# Antibody mutations against holo-ACP synthase

The target is holo-ACP synthase from Neisseriaceae.

Target sequence: MIYGIGTDLVRIDRIAKMCKSYGGNAVAKKILSRVEALEWPSATNPVTFLAKRFAAKEAFAKAVHTGLRSPVTLRHIGIGHNALGRPEFILEKPLAQWIEEKNIGSIHLSLSDEDNHIIAFVVAEYAK

Starting antibody Fv, numbered sequentially along each chain: VH: QVQLQQSGPELEKPGASVKISCKASGYSLNFNFLNWVKQSHGKSLEWIGLIFPLRGLTSYNQKFRGKATLTVDKSSSTAYMDLLSLTSEDSAVYFCARDDDEGEMLAYWGSGTPVTVSS VL: DIELTQSPAIMSASPGEKVTMTCSASSSDLIIHWYQQKSGTSPKRWIYDPLDNHSGVPGRFSGSGSGNSYSLTISSVEAEDDATYYCQQVFLPTYTFGSGTKVEIK

Here is the predicted structure of the unmutated complex.
Amino acid sequence: MIYGIGTDLVRIDRIAKMCKSYGGNAVAKKILSRVEALEWPSATNPVTFLAKRFAAKEAFAKAVHTGLRSPVTLRHIGIGHNALGRPEFILEKPLAQWIEEKNIGSIHLSLSDEDNHIIAFVVAEYAK
Amino acid sequence: QVQLQQSGPELEKPGASVKISCKASGYSLNFNFLNWVKQSHGKSLEWIGLIFPLRGLTSYNQKFRGKATLTVDKSSSTAYMDLLSLTSEDSAVYFCARDDDEGEMLAYWGSGTPVTVSS
Amino acid sequence: DIELTQSPAIMSASPGEKVTMTCSASSSDLIIHWYQQKSGTSPKRWIYDPLDNHSGVPGRFSGSGSGNSYSLTISSVEAEDDATYYCQQVFLPTYTFGSGTKVEIK
């Protein structure tokens, strides 16, 4: 049973402008979780890396009905990839505990990009 | 309660290797970063590196690349650090430490493993 | 590479004295945390940057600072404050510790 859904559309050049204005590492520090920060130095396209994660985290916040309000924060929402290369969420402990308390189960993520845009789609299920 | 139980003191000769352990209990190993810190006698703390057990991801202080290797055995909830090619400069107490839930500070520390490299 | 240099390296104080130790950073506008380490033990969390004492830390301890310079102040030292104090910053994915200030209570 679906707890919520969220979508977000992000222009890549908006993220590029932020990186140009503030520096890529400063933008990464604001957007990325700790797990993502481990991958960040090896990202082949840093701007797209940040844009995809930002879109996913906004969509997540919509799917759980809070927006970006503690403990649902950019730093607590991590994105990794499973063995098949599909994106998945890796949550920091305060957020994982909050998710369990809300009776939320699996949270699914799909990302697509075309031209200058990233779209993220998130589906949160009730816990079984 | 969170506990980190480290292996006992090691005495080694120059050129040898040593593997020290840190057994975690009271939490799920997967969701926290486990860090290693060196403290030479009478000297400051030096961060060696960390491991994120869920994904097996590591990050190292550049000073310790090639010297230290961090691994985890999830089935036994035990983290390991291998120190290679020991010299007298590697003589120190080595701590494992787990981060807090916010990832800002090292909240839980092992008691330390003394390593002595005799010349 | 961020370097944190603490001064003094060692200081003595009598009970009731006010002491201040500093942590100088090679970069500005860092988030700085503090640890206490008593002889023969592991470090303990002490101050979250810059205003929050960790639970159980006496109110006589306070942190301050901005730019490149950060301080830990003990308003009136007690015998139990005999320890080494380390500043620390986090810049993902790395951590940096300061050189330490040993406080000896007479």
């Amino acid at each position: 049973m679906i707890y919520g859904i969220g979508t977000d559309l992000v222009r890549i050049d908006r993220i590029a402008k932020m990186c140009k204005s503030y520096g890529g590492n400063a933008v990464a520090k604001k957007i990325l979780s700790r797990v993502e920060a481990l991958e960040w130095p090896s990202a082949t396209n840093p701007v797209t890396f940040l844009a995809k994660r930002f879109a996913a985290k906004e969509a997540f916040a919509k799917a759980v009905h809070t927006g970006l309000r503690s403990p649902v924060t950019l730093r607590h929402i991590g994105i990794g990839h499973n063995a098949l290369g599909r994106p998945e969420f890796i949550l920091e402990k305060p957020l994982a505990q909050w998710i369990e308390e809300k009776n939320i189960g699996s949270i699914h993520l799909s990302l697509s990009d075309e031209d200058n845009h990233i779209i993220a789609f998130v589906v949160a299920e009730y816990a079984k | 309660q969170v506990q980190l139980q480290q292996s006992g003191p090691e005495l080694e000769k120059p050129g040898a290797s040593v593997k020290i352990s840190c057994k975690a209990s009271g939490y799920s190993l997967n969701f926290n970063f486990l860090n290693w810190v060196k403290q030479s006698h009478g000297k400051s703390l030096e961060w060696i590196g960390l491991i994120f057990p869920l994904r097996g991801l590591t990050s190292y202080n550049q000073k310790f690349r090639g010297k230290a290797t961090l691994t985890v055995d999830k089935s036994s909830s035990t983290a390991y650090m291998d120190l290679l090619s020991l010299t007298s400069e590697d003589s120190a107490v080595y701590f494992c430490a787990r981060d807090d839930d916010e990832g800002e500070m090292l909240a839980y520390w092992g008691s330390g493993t003394p390593v002595t490299v005799s010349s | 590479d961020i370097e944190l240099t603490q001064s003094p390296a060692i200081m003595s104080a009598s009970p009731g004295e006010k002491v201040t130790m500093t942590c100088s950073a090679s970069s500005s506008d860092l988030i700085i945390h503090w640890y206490q380490q008593k002889s023969g033990t592991s470090p303990k969390r002490w101050i979250y940057d810059p205003l929050d004492n960790h639970s159980g830390v006496p109110g006589r301890f306070s942190g301050s600072g901005s730019g490149n310079s950060y301080s830990l102040t003990i308003s009136s030292v007690e015998a139990e404050d005999d320890a080494t104090y380390y500043c620390q910053q986090v810049f993902l994915p790395t951590y940096t510790f300061g050189s330490g200030t040993k406080v000896e209570i007479k």

All structures and all effects on binding are computed rather than measured.

## Round 1: light-chain Pro93Trp

What does light-chain Pro93Trp do to target engagement, compared with the starting design?

Prediction: Probably much weaker engagement. Pro93, in CDR-L3, rests against Leu38 in a target helix. With tryptophan, the antibody cannot be placed reliably on the target. The broad, rigid indole may be too bulky for this spot, and the starting design remains the incumbent.

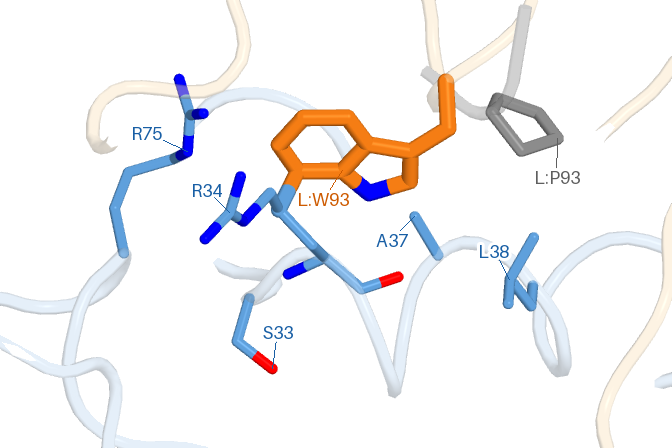
Light-chain Pro93Trp near target Arg34, Ala37 and Leu38, with the old side chain gray, the new one orange and target residues blue. The close-ups each come from a single predicted structure, whose polar contacts are dashed; the discussion ignores those that don't recur across predictions.

## Round 2: heavy-chain Asn32Tyr

Would heavy-chain Asn32Tyr hurt how this antibody sticks to the target?

Prediction: No, likely no real effect. Asn32, in CDR-H1, only grazes target Lys93, whereas tyrosine lies against it. An aromatic ring suits lysine's hydrocarbon stem, but the added contact apparently counts for little. Asn32 stays.

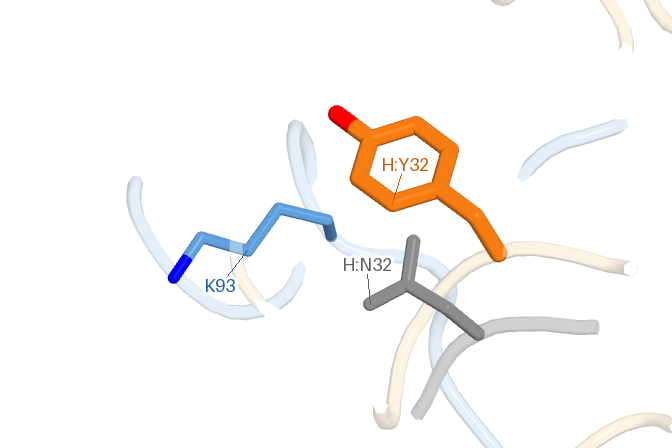
Heavy-chain Asn32Tyr beside target Lys93.

## Round 3: heavy-chain Leu50Phe

Does the heavy-chain Leu50Phe version improve on the incumbent's binding?

Prediction: No, computed binding declines sharply. Leu50, in CDR-H2, makes a hydrophobic contact with target Leu38, and phenylalanine leaves no dependable model of the complex. Both side chains are nonpolar, so the ring's size or shape is the likely problem. Leu50 stays.

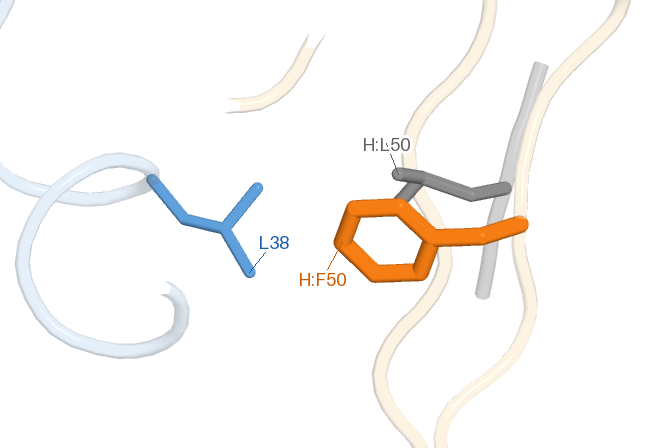
Heavy-chain Leu50Phe beside target Leu38.

## Round 4: heavy-chain Glu104Ile

For binding to the target, is heavy-chain Glu104Ile an upgrade or a downgrade?

Prediction: A large downgrade. Glu104, in CDR-H3, forms a salt bridge with target Arg75. Isoleucine has no charge to offer the arginine, and the binding mode becomes uncertain. This position seems to need an acid, and the mutation is dropped.

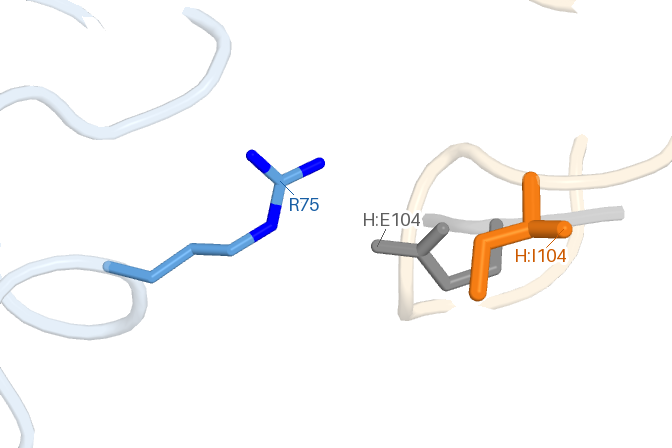
Heavy-chain Glu104Ile beside target Arg75.

## Round 5: heavy-chain Phe33Gly

Where does heavy-chain Phe33Gly land relative to the incumbent?

Prediction: Far below it. Phe33, in CDR-H1, covers Arg34, Val35 and Leu38 on the target helix. The glycine variant finds no convincing placement, plausibly because removing the ring leaves a hollow in the interface and loosens the loop. Phe33 stays.

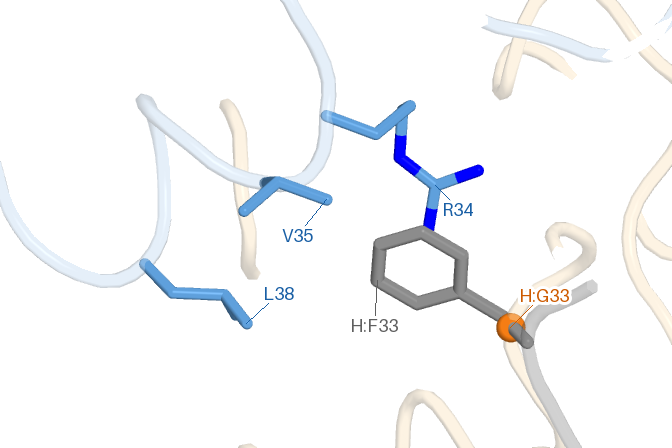
Heavy-chain Phe33Gly with target Arg34, Val35 and Leu38.

## Round 6: heavy-chain Glu104Asp

You need a binder at least as good as the incumbent. Does heavy-chain Glu104Asp clear that bar?

Prediction: Yes, it is expected to surpass it. Aspartate keeps the salt bridge to target Arg75 with a side chain one carbon shorter. Heavy-chain Asn32 gains a hydrogen bond to target Lys93, the heavy-chain Gly103 backbone gains one to target Arg34, and light-chain Leu92 meets target Leu38. Unlike isoleucine, aspartate preserves the charge, and its shorter reach may seat the loop better. This variant becomes the incumbent.

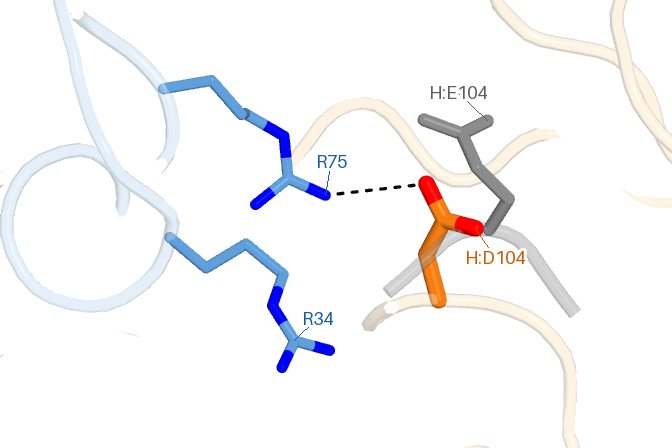
Heavy-chain Glu104Asp with target Arg34 and Arg75.

## Round 7: light-chain Ile31Asp

What is the consequence of light-chain Ile31Asp for target engagement?

Prediction: Probably stronger engagement. Ile31, in CDR-L1, hardly reaches target Lys29, while aspartate forms a salt bridge with it. Heavy-chain Phe31 also picks up contacts with target Lys93 and Ala96, although the two hydrogen bonds gained in round 6 disappear. Giving the lysine an opposite charge plausibly drives the gain. The mutation joins heavy-chain Glu104Asp in the incumbent.

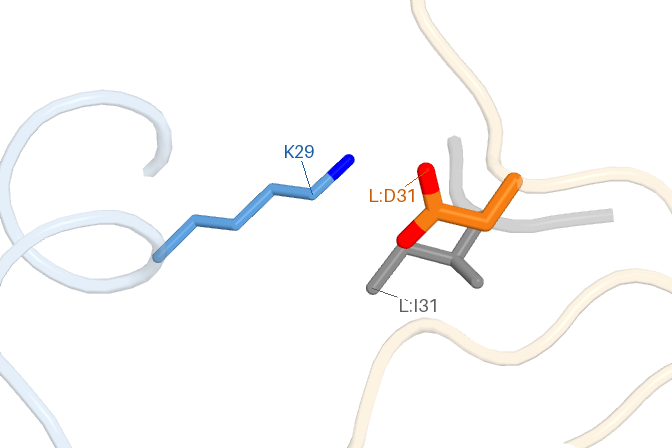
Light-chain Ile31Asp beside target Lys29.

## Round 8: heavy-chain Leu50Tyr

Would heavy-chain Leu50Tyr hurt the antibody's hold on the target?

Prediction: Yes, it is predicted to hurt badly. Tyrosine replaces the leucine that touches target Leu38, and no trustworthy complex emerges. Since phenylalanine fares similarly without a hydroxyl, the aromatic ring is probably what does not fit. Leu50 stays.

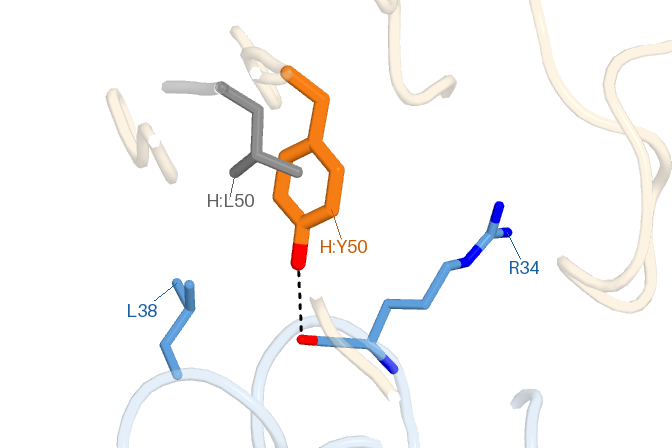
Heavy-chain Leu50Tyr with target Arg34 and Leu38.

## Round 9: heavy-chain Phe33Asp

Compared with the incumbent, does heavy-chain Phe33Asp bind better?

Prediction: No, modelled binding falls steeply. The ring that lies over target Arg34, Val35 and Leu38 gives way to a small acid, and the antibody's position becomes unclear. Aspartate could in principle pair with Arg34, but this result and the glycine one suggest that nonpolar bulk matters more here. Phe33 stays.

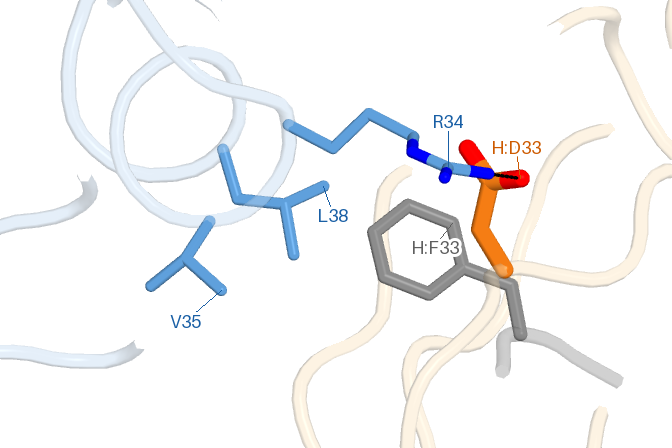
Heavy-chain Phe33Asp with target Arg34, Val35 and Leu38.

## Round 10: light-chain Pro93Met

Is light-chain Pro93Met an upgrade or a downgrade for binding?

Prediction: An upgrade. In the incumbent, proline touches target Leu38 and Pro41, whereas methionine stretches along Arg34, Ala37 and Leu38. Neighbouring light-chain Leu92 adds contacts with target Asn25 and Ala28, and heavy-chain Asn32 regains its hydrogen bond to target Lys93. Heavy-chain Phe31 loses its recent contacts, and the light-chain Asp29 backbone loses a hydrogen bond to target Lys29. Slim, flexible methionine can probably follow the helix surface where tryptophan cannot. The mutation is carried forward with the previous two.

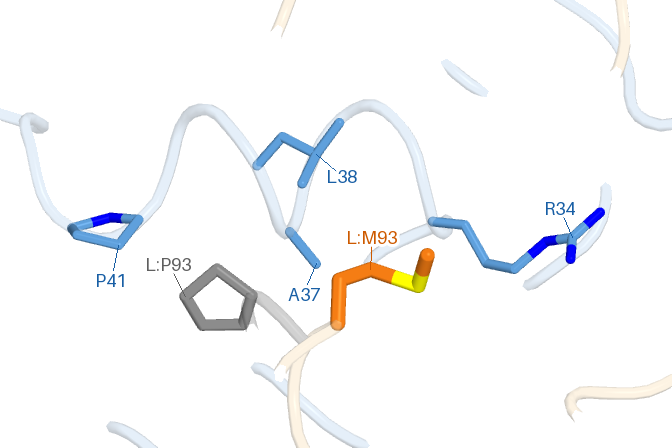
Light-chain Pro93Met with target Arg34, Ala37, Leu38 and Pro41.

## Round 11: heavy-chain Leu57Arg

Where does heavy-chain Leu57Arg stand against the incumbent?

Prediction: On par. At this CDR-H2 position, both side chains lie against target Leu38 and Glu39, and arginine forms no salt bridge with the glutamate. Its long stem may simply stand in for leucine. Around target Lys93, heavy-chain Phe31 regains contact, Asn32 loses its hydrogen bond and the like-charged Arg98 is no longer close, with no evident net effect. Leu57 stays.

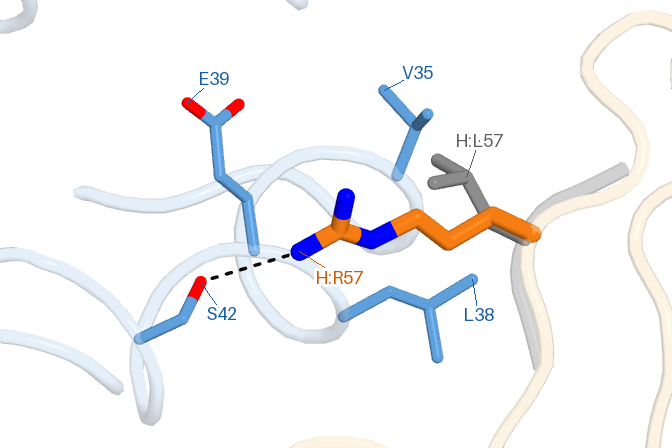
Heavy-chain Leu57Arg with target Val35, Leu38, Glu39 and Ser42.

## Round 12: heavy-chain Arg55Phe

Suppose a variant must at least match the incumbent. Does heavy-chain Arg55Phe qualify?

Prediction: No, it is expected to fall short. Arg55, in CDR-H2, hydrogen-bonds to the backbone of target His81 and leans on Ile90, both in strands. Phenylalanine touches target Val35 and Ile90 but cannot make that bond. The backbones of heavy-chain Asp100 and Asp101 gain hydrogen bonds to target Arg34, while heavy-chain Asp104 loses its bridge to Arg75 and light-chain Met93 leaves Ala37. The new contacts apparently do not repay these losses, so Arg55 stays.

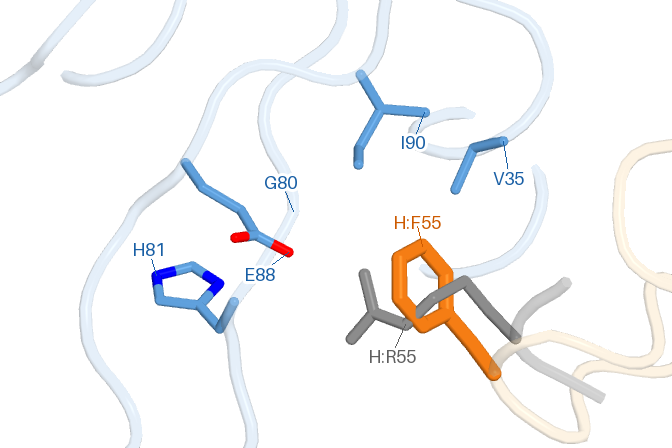
Heavy-chain Arg55Phe with target Val35, His81, Glu88 and Ile90.

## Round 13: heavy-chain Phe31Tyr

How does heavy-chain Phe31Tyr affect target engagement?

Prediction: Probably no change in engagement. Either ring at this CDR-H1 position merely brushes target Lys93, and the added hydroxyl appears to find no partner on the target. Phe31 stays.

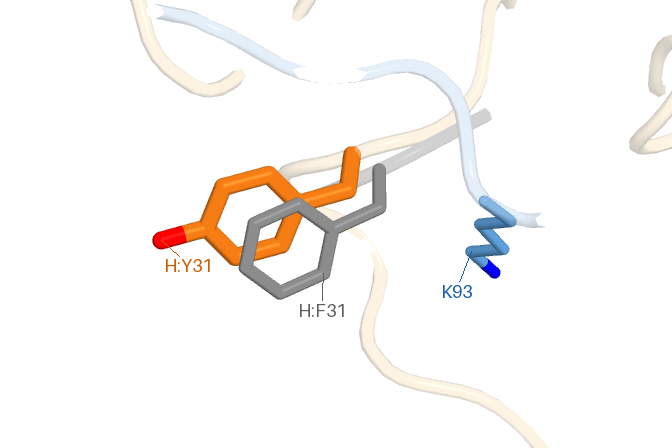
Heavy-chain Phe31Tyr beside target Lys93.

## Round 14: heavy-chain Glu102Tyr

Would heavy-chain Glu102Tyr weaken the antibody's grip?

Prediction: No, likely no real effect. Glu102, in CDR-H3, has only glancing contact with target Arg75 and Pro94. Tyrosine settles against Pro94 and hydrogen-bonds to target Gln97. The contacts look better, and they do not explain why no gain follows. Glu102 stays.

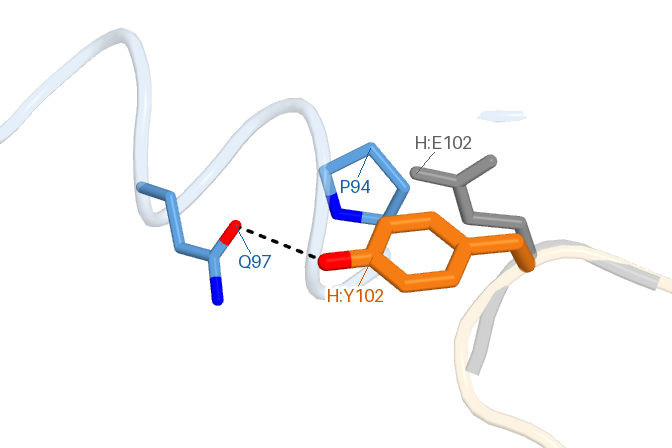
Heavy-chain Glu102Tyr with target Pro94 and Gln97.

## Round 15: heavy-chain Leu50Ile

Does the heavy-chain Leu50Ile version bind better than the incumbent?

Prediction: No, computed binding is on a par. Isoleucine keeps the contact with target Leu38, suggesting that this site accepts a leucine-sized aliphatic group where it rejects rings. The salt bridge from heavy-chain Asp104 to target Arg75 is lost at no apparent cost, so that pairing alone may not explain the preference for an acid at 104. Leu50 stays.

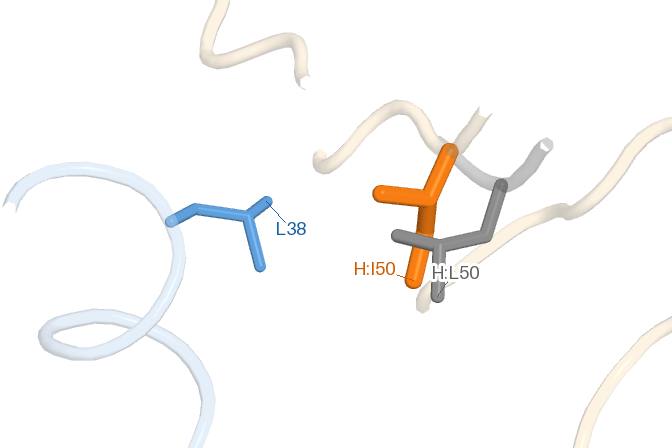
Heavy-chain Leu50Ile beside target Leu38.

## The resulting design

The best design is the round 10 variant, heavy-chain Glu104Asp + light-chain Ile31Asp + light-chain Pro93Met. It is predicted to bind far better than the starting antibody, and its interface is modelled with confidence.

Final sequence: VH: QVQLQQSGPELEKPGASVKISCKASGYSLNFNFLNWVKQSHGKSLEWIGLIFPLRGLTSYNQKFRGKATLTVDKSSSTAYMDLLSLTSEDSAVYFCARDDDEGDMLAYWGSGTPVTVSS VL: DIELTQSPAIMSASPGEKVTMTCSASSSDLDIHWYQQKSGTSPKRWIYDPLDNHSGVPGRFSGSGSGNSYSLTISSVEAEDDATYYCQQVFLMTYTFGSGTKVEIK

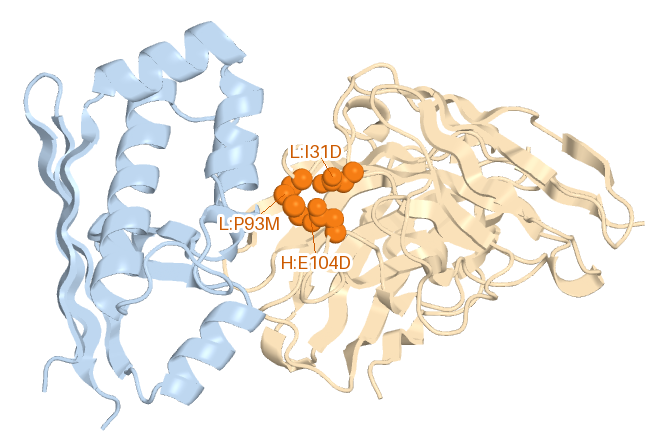
The whole final complex, with the target pale blue, the antibody pale orange and side chains that differ from the start as orange spheres.

## What this target wants

The predictions favor well-fitted nonpolar cover over the target helix carrying Arg34, Val35, Ala37 and Leu38. That means a large hydrophobic ring at heavy-chain 33, leucine or isoleucine at heavy-chain 50, and flexible methionine at light-chain 93. Heavy-chain Phe52 and Leu57 complete the patch, and light-chain Phe91 and Leu92 extend it toward target Asn25 and Lys29.

Around this patch, they favor acids facing the target's basic residues. In the final model, heavy-chain Asp99, Asp101 and Asp104 pair with target Arg34, Lys93 and Arg75 respectively, although only position 104 is tested. Aspartate is also favored at light-chain 31, though its bridge to target Lys29 is not among the final model's main contacts. Heavy-chain Arg55 supplies a hydrogen bond to the target's His81 backbone and is preferred to phenylalanine.

The changes predicted to cost most are aromatic rings at heavy-chain 50, tryptophan at light-chain 93, glycine or aspartate at heavy-chain 33, and isoleucine in place of the acid at heavy-chain 104. Heavy-chain 31, 32, 57 and 102 each tolerate the one substitution tried, but extra contact at 32 and 102 brings no predicted gain.